Target: Hemerythrin family protein, from Rhodocyclales (the sequence may be one domain of it).

Target sequence: MDMRLEDWSDKLAFGIDVIDAQHKQLFELAASFEGNGDQIRVMKTLALLGNYVKEHFRDEEQLLELCAYPDLDAHRELHRTFRDMLRDLLADAGKMSLDEIADRVRYLINGWFYNHIMVADLDYVPLLKQRLGDTG

Starting binder, a minibinder of 65 residues: DDDDDDDFDEIELLILLLIIAIAFRASGTKSIKDLSPEDKEVLKEFAKYFSPEPYEILLKILYLN

A model of the two together, with the target as the first chain:
Amino acid sequence: MDMRLEDWSDKLAFGIDVIDAQHKQLFELAASFEGNGDQIRVMKTLALLGNYVKEHFRDEEQLLELCAYPDLDAHRELHRTFRDMLRDLLADAGKMSLDEIADRVRYLINGWFYNHIMVADLDYVPLLKQRLGDTG
Amino acid sequence: DDDDDDDFDEIELLILLLIIAIAFRASGTKSIKDLSPEDKEVLKEFAKYFSPEPYEILLKILYLN
């Protein structure tokens, strides 16, 4: 399955402000990551990715719980898959070139996260918009 | 109260360990004590992106033998 490199655009916005802001930040990180053989850039990208992912998964799962999203447990399991891919990368890193590590990081951002947003996160949008819009 | 915030804290730890592994690759060393002071300072700069607990772990790794 080929990864897509895609810059942020307004067509990616769900209309849920906190989620859209966080998705935009992750897409901007992806757009800035060149990653080729530059140790400092790869390390910085990883640090920023970790911070964004922690905040995004936490805030997102809290919103899903608040709105009683029926597939919350399945969504949490997808977030655990991201953790598992990081664990696998760590286990392999000693045998990989820096360029190979950068490619794996690029996949995590541009492949896995993009697909997660456009498939799994998109599925919750109707309920969250209804619940958040109806509380007004 | 048994929310899995621990999974997200594990993500930070995995990222930290991966950053350390990349630093060892670039230096050609297998030991924290063989990293130059400059390399240690670079790693310390990345600690700013972590919660206090992983930051303390990084400092222990870099400056305790």
């Amino acid at each position: 399955m080929d990864m897509r490199l895609e810059d942020w655009s307004d067509k990616l916005a769900f209309g849920i402000d906190v989620i859209d802001a966080q998705h935009k930040q992750l897409f901007e990180l992806a757009a800035s990551f060149e990653g080729n053989g530059d140790q400092i850039r790869v390390m910085k990208t990883l640090a920023l990715l970790g911070n964004y992912v922690k905040e995004h998964f936490r805030d997102e799962e809290q919103l899903l719980e608040l709105c009683a999203y029926p597939d919350l447990d399945a969504h949490r399991e997808l977030h655990r898959t991201f953790r598992d891919m990081l664990r696998d990368l760590l286990a392999d890193a000693g045998k990989m070139s820096l360029d190979e590590i950068a490619d794996r990081v690029r996949y995590l951002i541009n492949g896995w996260f993009y697909n997660h947003i456009m498939v799994a996160d998109l599925d919750y949008v109707p309920l969250l918009k209804q619940r958040l819009g109806d509380t007004g | 109260d048994d929310d899995d915030d621990d999974d997200f804290d594990e993500i930070e730890l995995l990222i930290l360990l991966l950053i350390i592994a990349i630093a060892f690759r670039a230096s050609g060393t297998k030991s924290i004590k063989d990293l130059s002071p400059e390399d240690k300072e670079v790693l310390k700069e990345f600690a700013k992106y972590f919660s206090p607990e992983p930051y303390e772990i990084l400092l222990k790794i870099l400056y305790l033998n």

Every structure and every outcome below is computed, not measured, so read the effects as likely but untested predictions of a structural model.

## Step 1: position 49

The swap is tyrosine 49 to lysine, on the binder's second helix. When it is introduced into the starting design, predicted binding to the target holds about steady. Tyr49 packs against the target's Ala47 and Leu48, while Lys49 only grazes the target's Gly50 and Asn51. Elsewhere, the backbones of the binder's Ile22 and Ala23 gain hydrogen bonds to the target's Gln39, and Leu35 reaches Ile40, though Leu18 loses Leu46. These gains may offset the lost aromatic contact. Tyr49 stays.

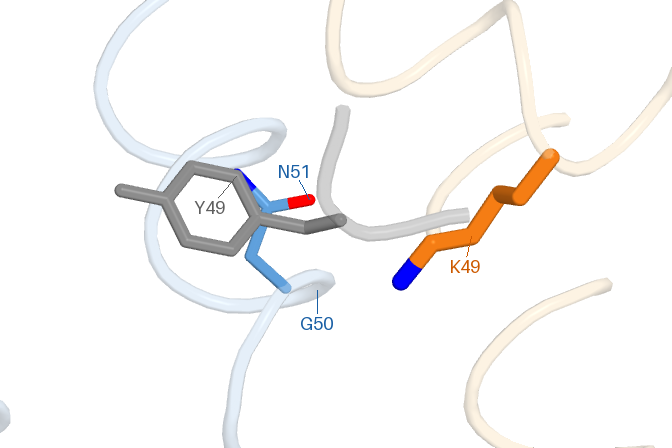
Tyrosine 49 to lysine, with the old binder laid onto the new pose: old side chain gray, new one orange, and the target's Gly50 and Asn51 blue. Dashes in these pictures mark polar contacts in a single prediction; the text follows the consensus of the predictions, so the two can differ.

## Step 2: positions 12 and 18

Two swaps on the first helix go in together: glutamate 12 to glutamine and leucine 18 to tyrosine. In their presence, predicted binding to the target appears greatly diminished. Before the change, Glu12 forms a salt bridge with the target's Lys54, and Leu18 packs among Leu46, Leu89 and Leu90. The model does not settle on a reliable placement for the double variant, so its new contacts can't be read. Glutamine has no charge to offer Lys54, which may be part of the problem, but the pair is not separated. Neither swap is kept.

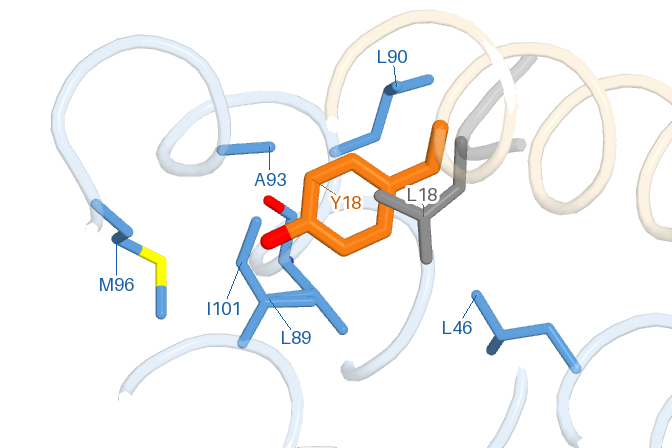
Leucine 18 to tyrosine, laid onto the earlier design's pose, near the target's Leu46, Leu89, Leu90, Ala93, Met96 and Ile101.

## Step 3: positions 8 and 19

The swaps are phenylalanine 8 to aspartate and isoleucine 19 to leucine, both on the first helix. Against the best design so far, the pair likely wins on binding. Phe8 packs on the target's Phe57, Arg58 and Glu61; Asp8 instead packs on Lys54 and forms a salt bridge with Arg83. Leu19 keeps Met43 and Leu46 but gives up Ala47. Nearby, the binder's Asp7 now packs on Arg83, Phe46 on Ile40 and Phe50 on Ala47. A negative charge plausibly suits this basic patch, though the two swaps are not tested apart. Both carry forward.

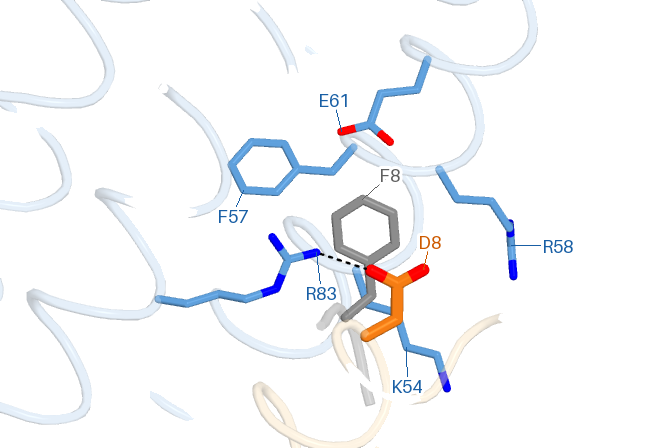
Phenylalanine 8 to aspartate, with the target's Lys54, Phe57, Arg58, Glu61 and Arg83.

## Step 4: positions 7, 14, 18 and 46

Four swaps arrive at once: aspartate 7 to alanine, leucine 14 to methionine and leucine 18 to valine on the first helix, and phenylalanine 46 to threonine on the second. Swap them in and the binder ends up, by prediction, a stronger binder.

Asp7 packs on the target's Arg83 and bonds to it through its backbone; Ala7 hardly meets the target. Met14 keeps Arg87 and trades Leu86 for Leu90 and Ala91. Val18 holds Leu90 and adds Ala93, but drops Leu46 and Leu89. Thr46 keeps Met43 and Lys44 without Ile40. Some packing by the binder's Glu12, Ile15 and Leu17 also goes. Meanwhile Asp4 gains a salt bridge with Arg80, which may make up for losing the acid at 7. No single swap can claim the gain, and all four carry forward.

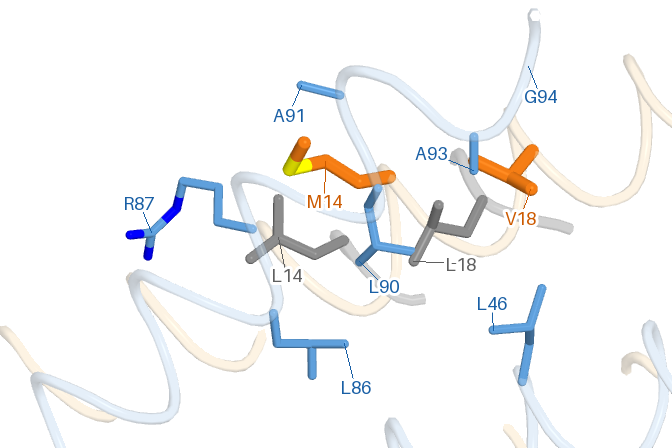
Leucine 18 to valine and leucine 14 to methionine, with the target's Leu46, Leu86, Arg87, Leu90, Ala91, Ala93 and Gly94.

## Step 5: position 23

The swap is alanine 23 to phenylalanine, on the first helix. When it is introduced into the best design so far, predicted binding to the target declines. Ala23 sits lightly beside the target's Gln39. Phe23 packs on Met43 instead, but the binder's Ile22 loses its packing on Gln39 and Ser51 loses its hydrogen bond to Lys54. A large, nonpolar ring is probably a poor neighbor for polar Gln39. Ala23 stays.

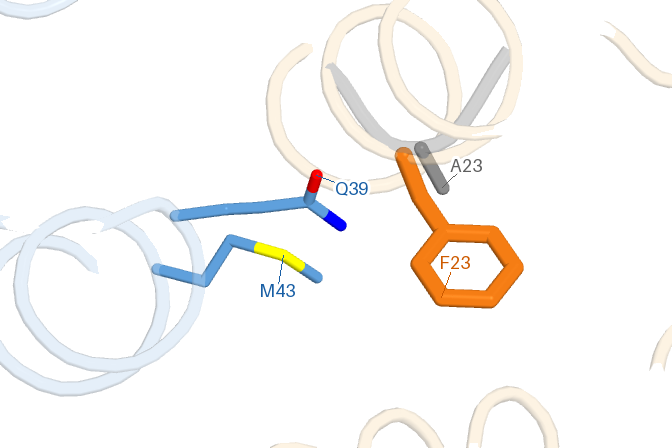
Alanine 23 to phenylalanine, with the target's Gln39 and Met43.

## Step 6: positions 14 and 43

Here methionine 14 becomes isoleucine on the first helix, and leucine 43 becomes threonine on the second. In the presence of both swaps, predicted binding to the target appears severely diminished. Met14 lies along the target's Arg87, Leu90 and Ala91, and Leu43 packs on Met43. For the variant, the modelled complex is too uncertain to show what replaces these contacts. Threonine is smaller and more polar than leucine, so it may serve Met43 less well, but the effect of each swap remains unknown. Both are dropped.

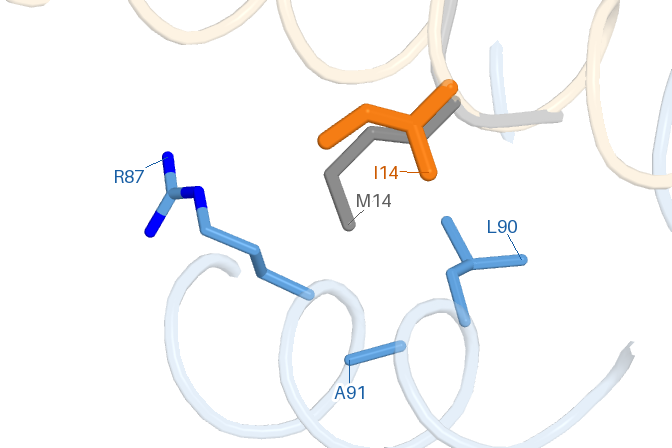
Methionine 14 to isoleucine, with the target's Arg87, Leu90 and Ala91.

## Step 7: positions 4 and 18

The swaps are aspartate 4 to tyrosine, near the start of the first helix, and valine 18 to methionine, further along it. Against the best design so far, the pair likely loses on binding by a wide margin. Asp4 forms salt bridges with the target's Arg80 and Arg83, despite lying close to the like-charged Glu61. Tyr4 packs on Glu61 and Arg83 but brings no charge. Met18 keeps Leu90 and Ala93 and even adds Leu46. The binder's Asp1 loses its salt bridge with Arg80, and Leu19 its packing on Leu46. Lost acid-arginine pairing is the likelier cause, though not an isolated one. Asp4 and Val18 stay.

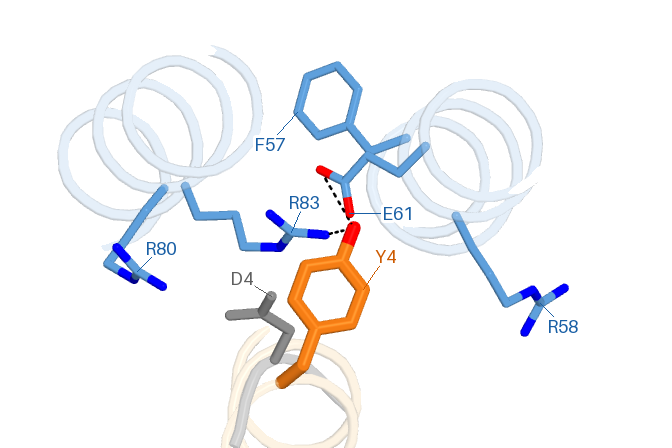
Aspartate 4 to tyrosine, with the target's Phe57, Arg58, Glu61, Arg80 and Arg83.

## Step 8: positions 19 and 50

Leucine 19 goes to lysine on the first helix, and phenylalanine 50 to tyrosine in the loop after the second. Swap in both and the binder ends up, by prediction, a much weaker binder. Leu19 packs on the target's Met43 and Leu46, and Phe50 on Ala47. No dependable arrangement emerges for the variant. Lysine would place a charge against the nonpolar Met43 and Leu46, a plausible reason for the loss, but Tyr50 came with it. Both swaps are set aside.

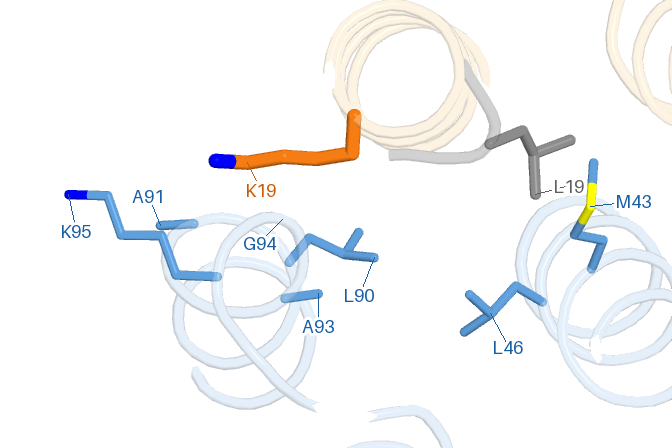
Leucine 19 to lysine, laid onto the earlier design's pose, near the target's Met43, Leu46, Leu90, Ala91, Ala93, Gly94 and Lys95.

## Step 9: positions 8 and 22

Two first-helix swaps are made: aspartate 8 to tyrosine and isoleucine 22 to glycine. When they are introduced into the best design so far, predicted binding to the target declines sharply. Asp8 packs on the target's Lys54 and pairs with Arg83; Ile22 packs on Gln39, Met43 and Leu98. The variant's pose is not trustworthy enough to compare. Tyrosine lacks the acid's charge and glycine has no side chain to pack, so either change could hurt. Asp8 and Ile22 stay.

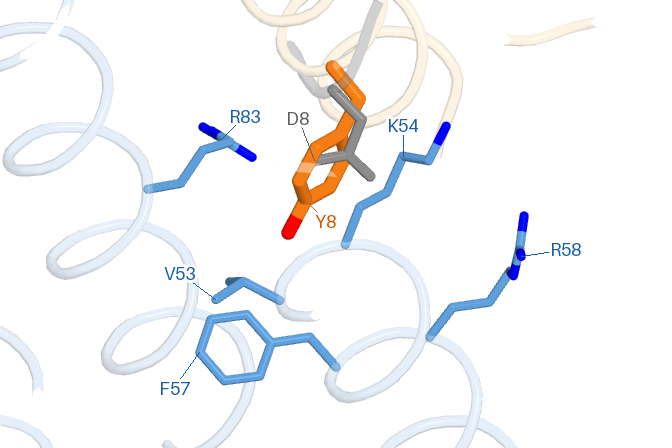
Aspartate 8 to tyrosine, with the target's Val53, Lys54, Phe57, Arg58 and Arg83.

## Step 10: positions 17 and 50

The swaps are leucine 17 to arginine on the first helix and phenylalanine 50 to valine in the loop. In their presence, predicted binding to the target appears enhanced. Neither Leu17 nor Arg17 keeps a steady contact with the target. Phe50 and the smaller Val50 both pack on the target's Ala47. With so little changed at the interface, the contacts don't explain the gain, nor do they show which swap matters. Both carry forward.

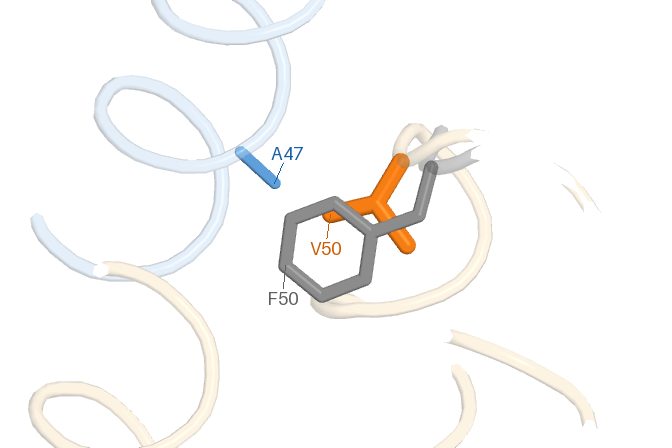
Phenylalanine 50 to valine, with the target's Ala47.

## Step 11: positions 8, 19, 25 and 50

Four swaps go in: aspartate 8 to glutamate, leucine 19 to isoleucine and arginine 25 to glutamate on the first helix, and valine 50 to glutamine in the loop. Against the best design so far, the set likely loses on binding, and heavily. Glu8 keeps the salt bridge with the target's Arg83 and the packing on Lys54. Ile19 keeps Met43 but exchanges Leu46 for Ala47, and Gln50 still packs on Ala47. The clearest loss is at 25, where Arg25's side chain hydrogen-bonds to the backbone of Gly94 and Met96 and Glu25 holds nothing steadily. That probably contributes, but the group can't be untangled. None is kept.

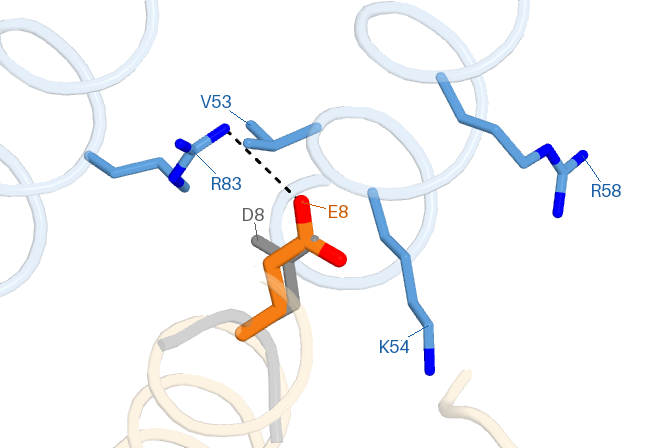
Aspartate 8 to glutamate, with the target's Val53, Lys54, Arg58 and Arg83.

## Step 12: position 12

The swap is glutamate 12 to lysine, on the first helix. Swap it in and the binder ends up, by prediction, a weaker binder. Glu12 forms a salt bridge with the target's Lys54. Lys12 packs on Gly50 and brings its positive charge close to that same lysine. Repulsion in place of attraction is the likely reason, and here no other swap confuses the picture. Glu12 stays.

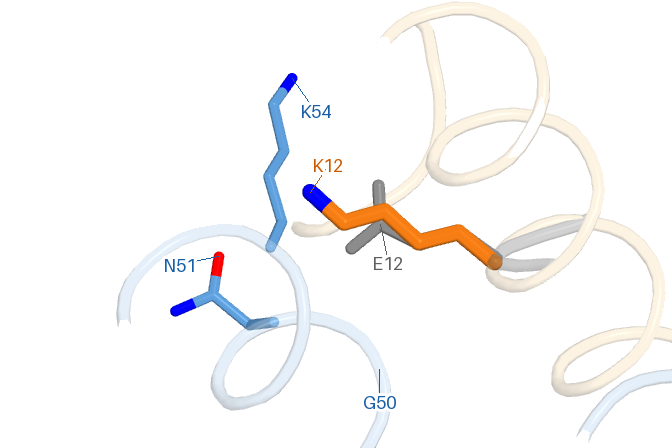
Glutamate 12 to lysine, with the target's Gly50, Asn51 and Lys54.

## Step 13: positions 8, 18, 25 and 49

The swaps are aspartate 8 to tryptophan, valine 18 to isoleucine and arginine 25 to glycine on the first helix, with tyrosine 49 to glutamine on the second. When they are introduced into the best design so far, predicted binding to the target declines steeply. They replace Asp8's salt bridge with the target's Arg83, Val18's packing on Leu90 and Ala93, Arg25's hydrogen bonds to the backbone of Gly94 and Met96, and Tyr49's packing on Lys44, Ala47 and Leu48. The model gives no firm picture of what follows. Losing both charged side chains may weigh most, but this stays a guess. All four are dropped.

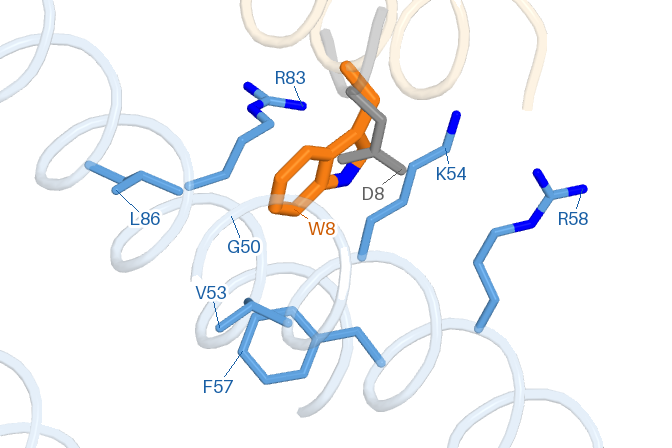
Aspartate 8 to tryptophan, with the target's Gly50, Val53, Lys54, Phe57, Arg58, Arg83 and Leu86.

## Step 14: positions 19, 46, 49 and 50

Leucine 19 becomes isoleucine on the first helix, threonine 46 becomes valine and tyrosine 49 lysine on the second, and valine 50 becomes isoleucine in the loop. In the presence of all four, predicted binding to the target appears diminished. Ile19 keeps the target's Met43 and Leu46 and adds Ala47. Val46, however, gives up Ile40, Met43 and Lys44 for Ala47, Lys49 merely brushes Leu48, and Ile50 has no lasting contact. The binder's Leu43 also comes off Met43. Thinner packing around the second helix may explain the decline, without singling out a swap. None is kept.

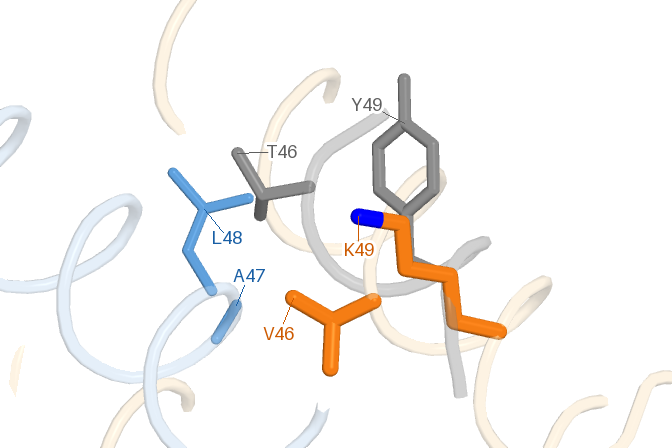
Threonine 46 to valine and tyrosine 49 to lysine, with the old binder laid onto the new pose, near the target's Ala47 and Leu48.

## Step 15: position 23

The swap is alanine 23 to glutamine, on the first helix. Against the best design so far, it likely wins on binding by a large margin. Ala23 only skims the target's Gln39, whereas Gln23 hydrogen-bonds to it. Elsewhere, the binder's Glu12 gives up its salt bridge with Lys54 and packs on Gly50. A polar side chain able to bond with Gln39 is the probable reason, and the swap stands alone. Gln23 carries forward.

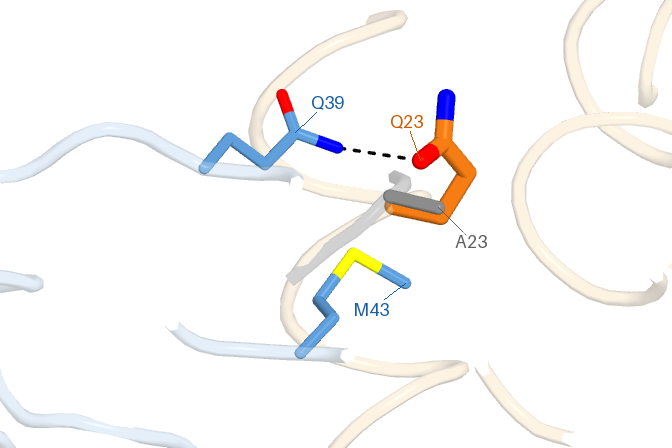
Alanine 23 to glutamine, with the target's Gln39 and Met43.

## Step 16: positions 11, 14, 46 and 50

The swaps are isoleucine 11 to tyrosine and methionine 14 to glutamate on the first helix, threonine 46 to aspartate on the second, and valine 50 to tyrosine in the loop. Swap them in and the binder ends up, by prediction, a far weaker binder. Ile11 packs on the target's Arg83 and Leu86, Met14 on Arg87, Leu90 and Ala91, Thr46 on Ile40, Met43 and Lys44, and Val50 on Ala47. The variant's placement is too doubtful to read. Acids at 14 and 46 would put charge beside nonpolar residues, a possible cause among several. All four are dropped.

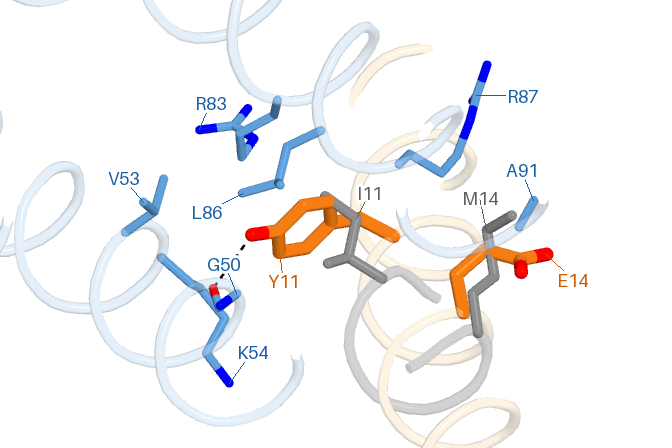
Isoleucine 11 to tyrosine and methionine 14 to glutamate, with the target's Gly50, Val53, Lys54, Arg83, Leu86, Arg87 and Ala91.

## Step 17: position 22

The swap is isoleucine 22 to valine, on the first helix. When it is introduced into the best design so far, predicted binding to the target declines. Ile22 packs on the target's Gln39, Met43 and Leu98; Val22 keeps the first two and loses Leu98. Valine is the smaller side chain and probably fills this spot less well. Ile22 stays.

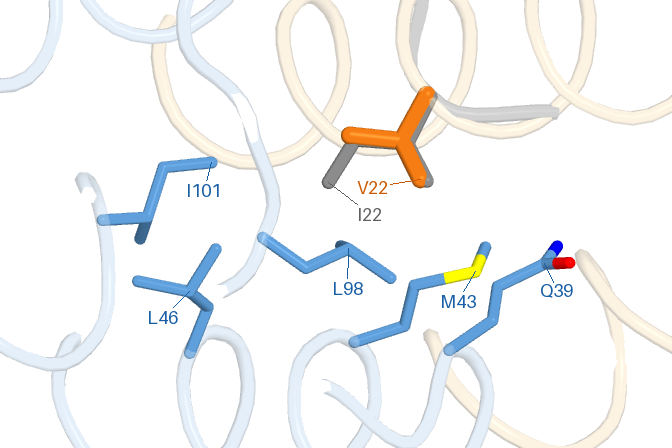
Isoleucine 22 to valine, with the target's Gln39, Met43, Leu46, Leu98 and Ile101.

## The overall best

The best design is the one from step 15. It joins the swaps kept at steps 3, 4, 10 and 15, and is predicted to bind far better than the starting design.

Final binder: DDDDDDADDEIELMILRVLIAIQFRASGTKSIKDLSPEDKEVLKETAKYVSPEPYEILLKILYLN

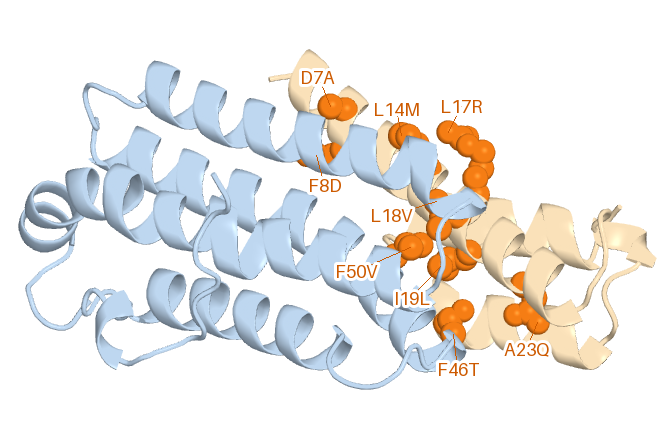
The whole final complex, with the target pale blue, the binder pale orange, and the side chains that differ from the start shown as orange spheres.

## What this target wants from a binder

The predictions favor a first helix that begins acidic and turns nonpolar. Asp4, Asp8, Asp9 and Glu10 face the target's Lys54, Arg80, Arg83 and Arg87. Aromatic replacements at 4 and 8 sit only in losing combinations. Keep an acid at 12: lysine alone is predicted to weaken binding, even though Glu12 ends up against Gly50 and Asn51 rather than paired with Lys54.

Further along, Ile11, Met14, Ile15, Val18, Leu19 and Ile22 cover a nonpolar surface that includes the target's Met43, Leu46, Leu86, Leu90 and Leu98. Size matters at 22, where even valine is predicted to cost binding. Avoid charge at 14 and 19, with the caution that those trials carried other swaps too.

Position 23 gives the cleanest lesson: glutamine, which bonds to the target's Gln39, is favored over alanine, and alanine over phenylalanine. Arg25 is worth keeping for its bonds to the backbone of Gly94 and Met96, although its replacements were never tested alone.

The second helix and its loop add support through Val42, Leu43, Thr46, Tyr49 and Val50, around the target's Ile40, Met43, Lys44, Ala47 and Leu48. Modest side chains do well at 46 and 50. Tyr49 makes more contact than lysine, yet that swap alone was predicted to be nearly neutral in the starting design, so position 49 looks more forgiving than 12, 22 or 23.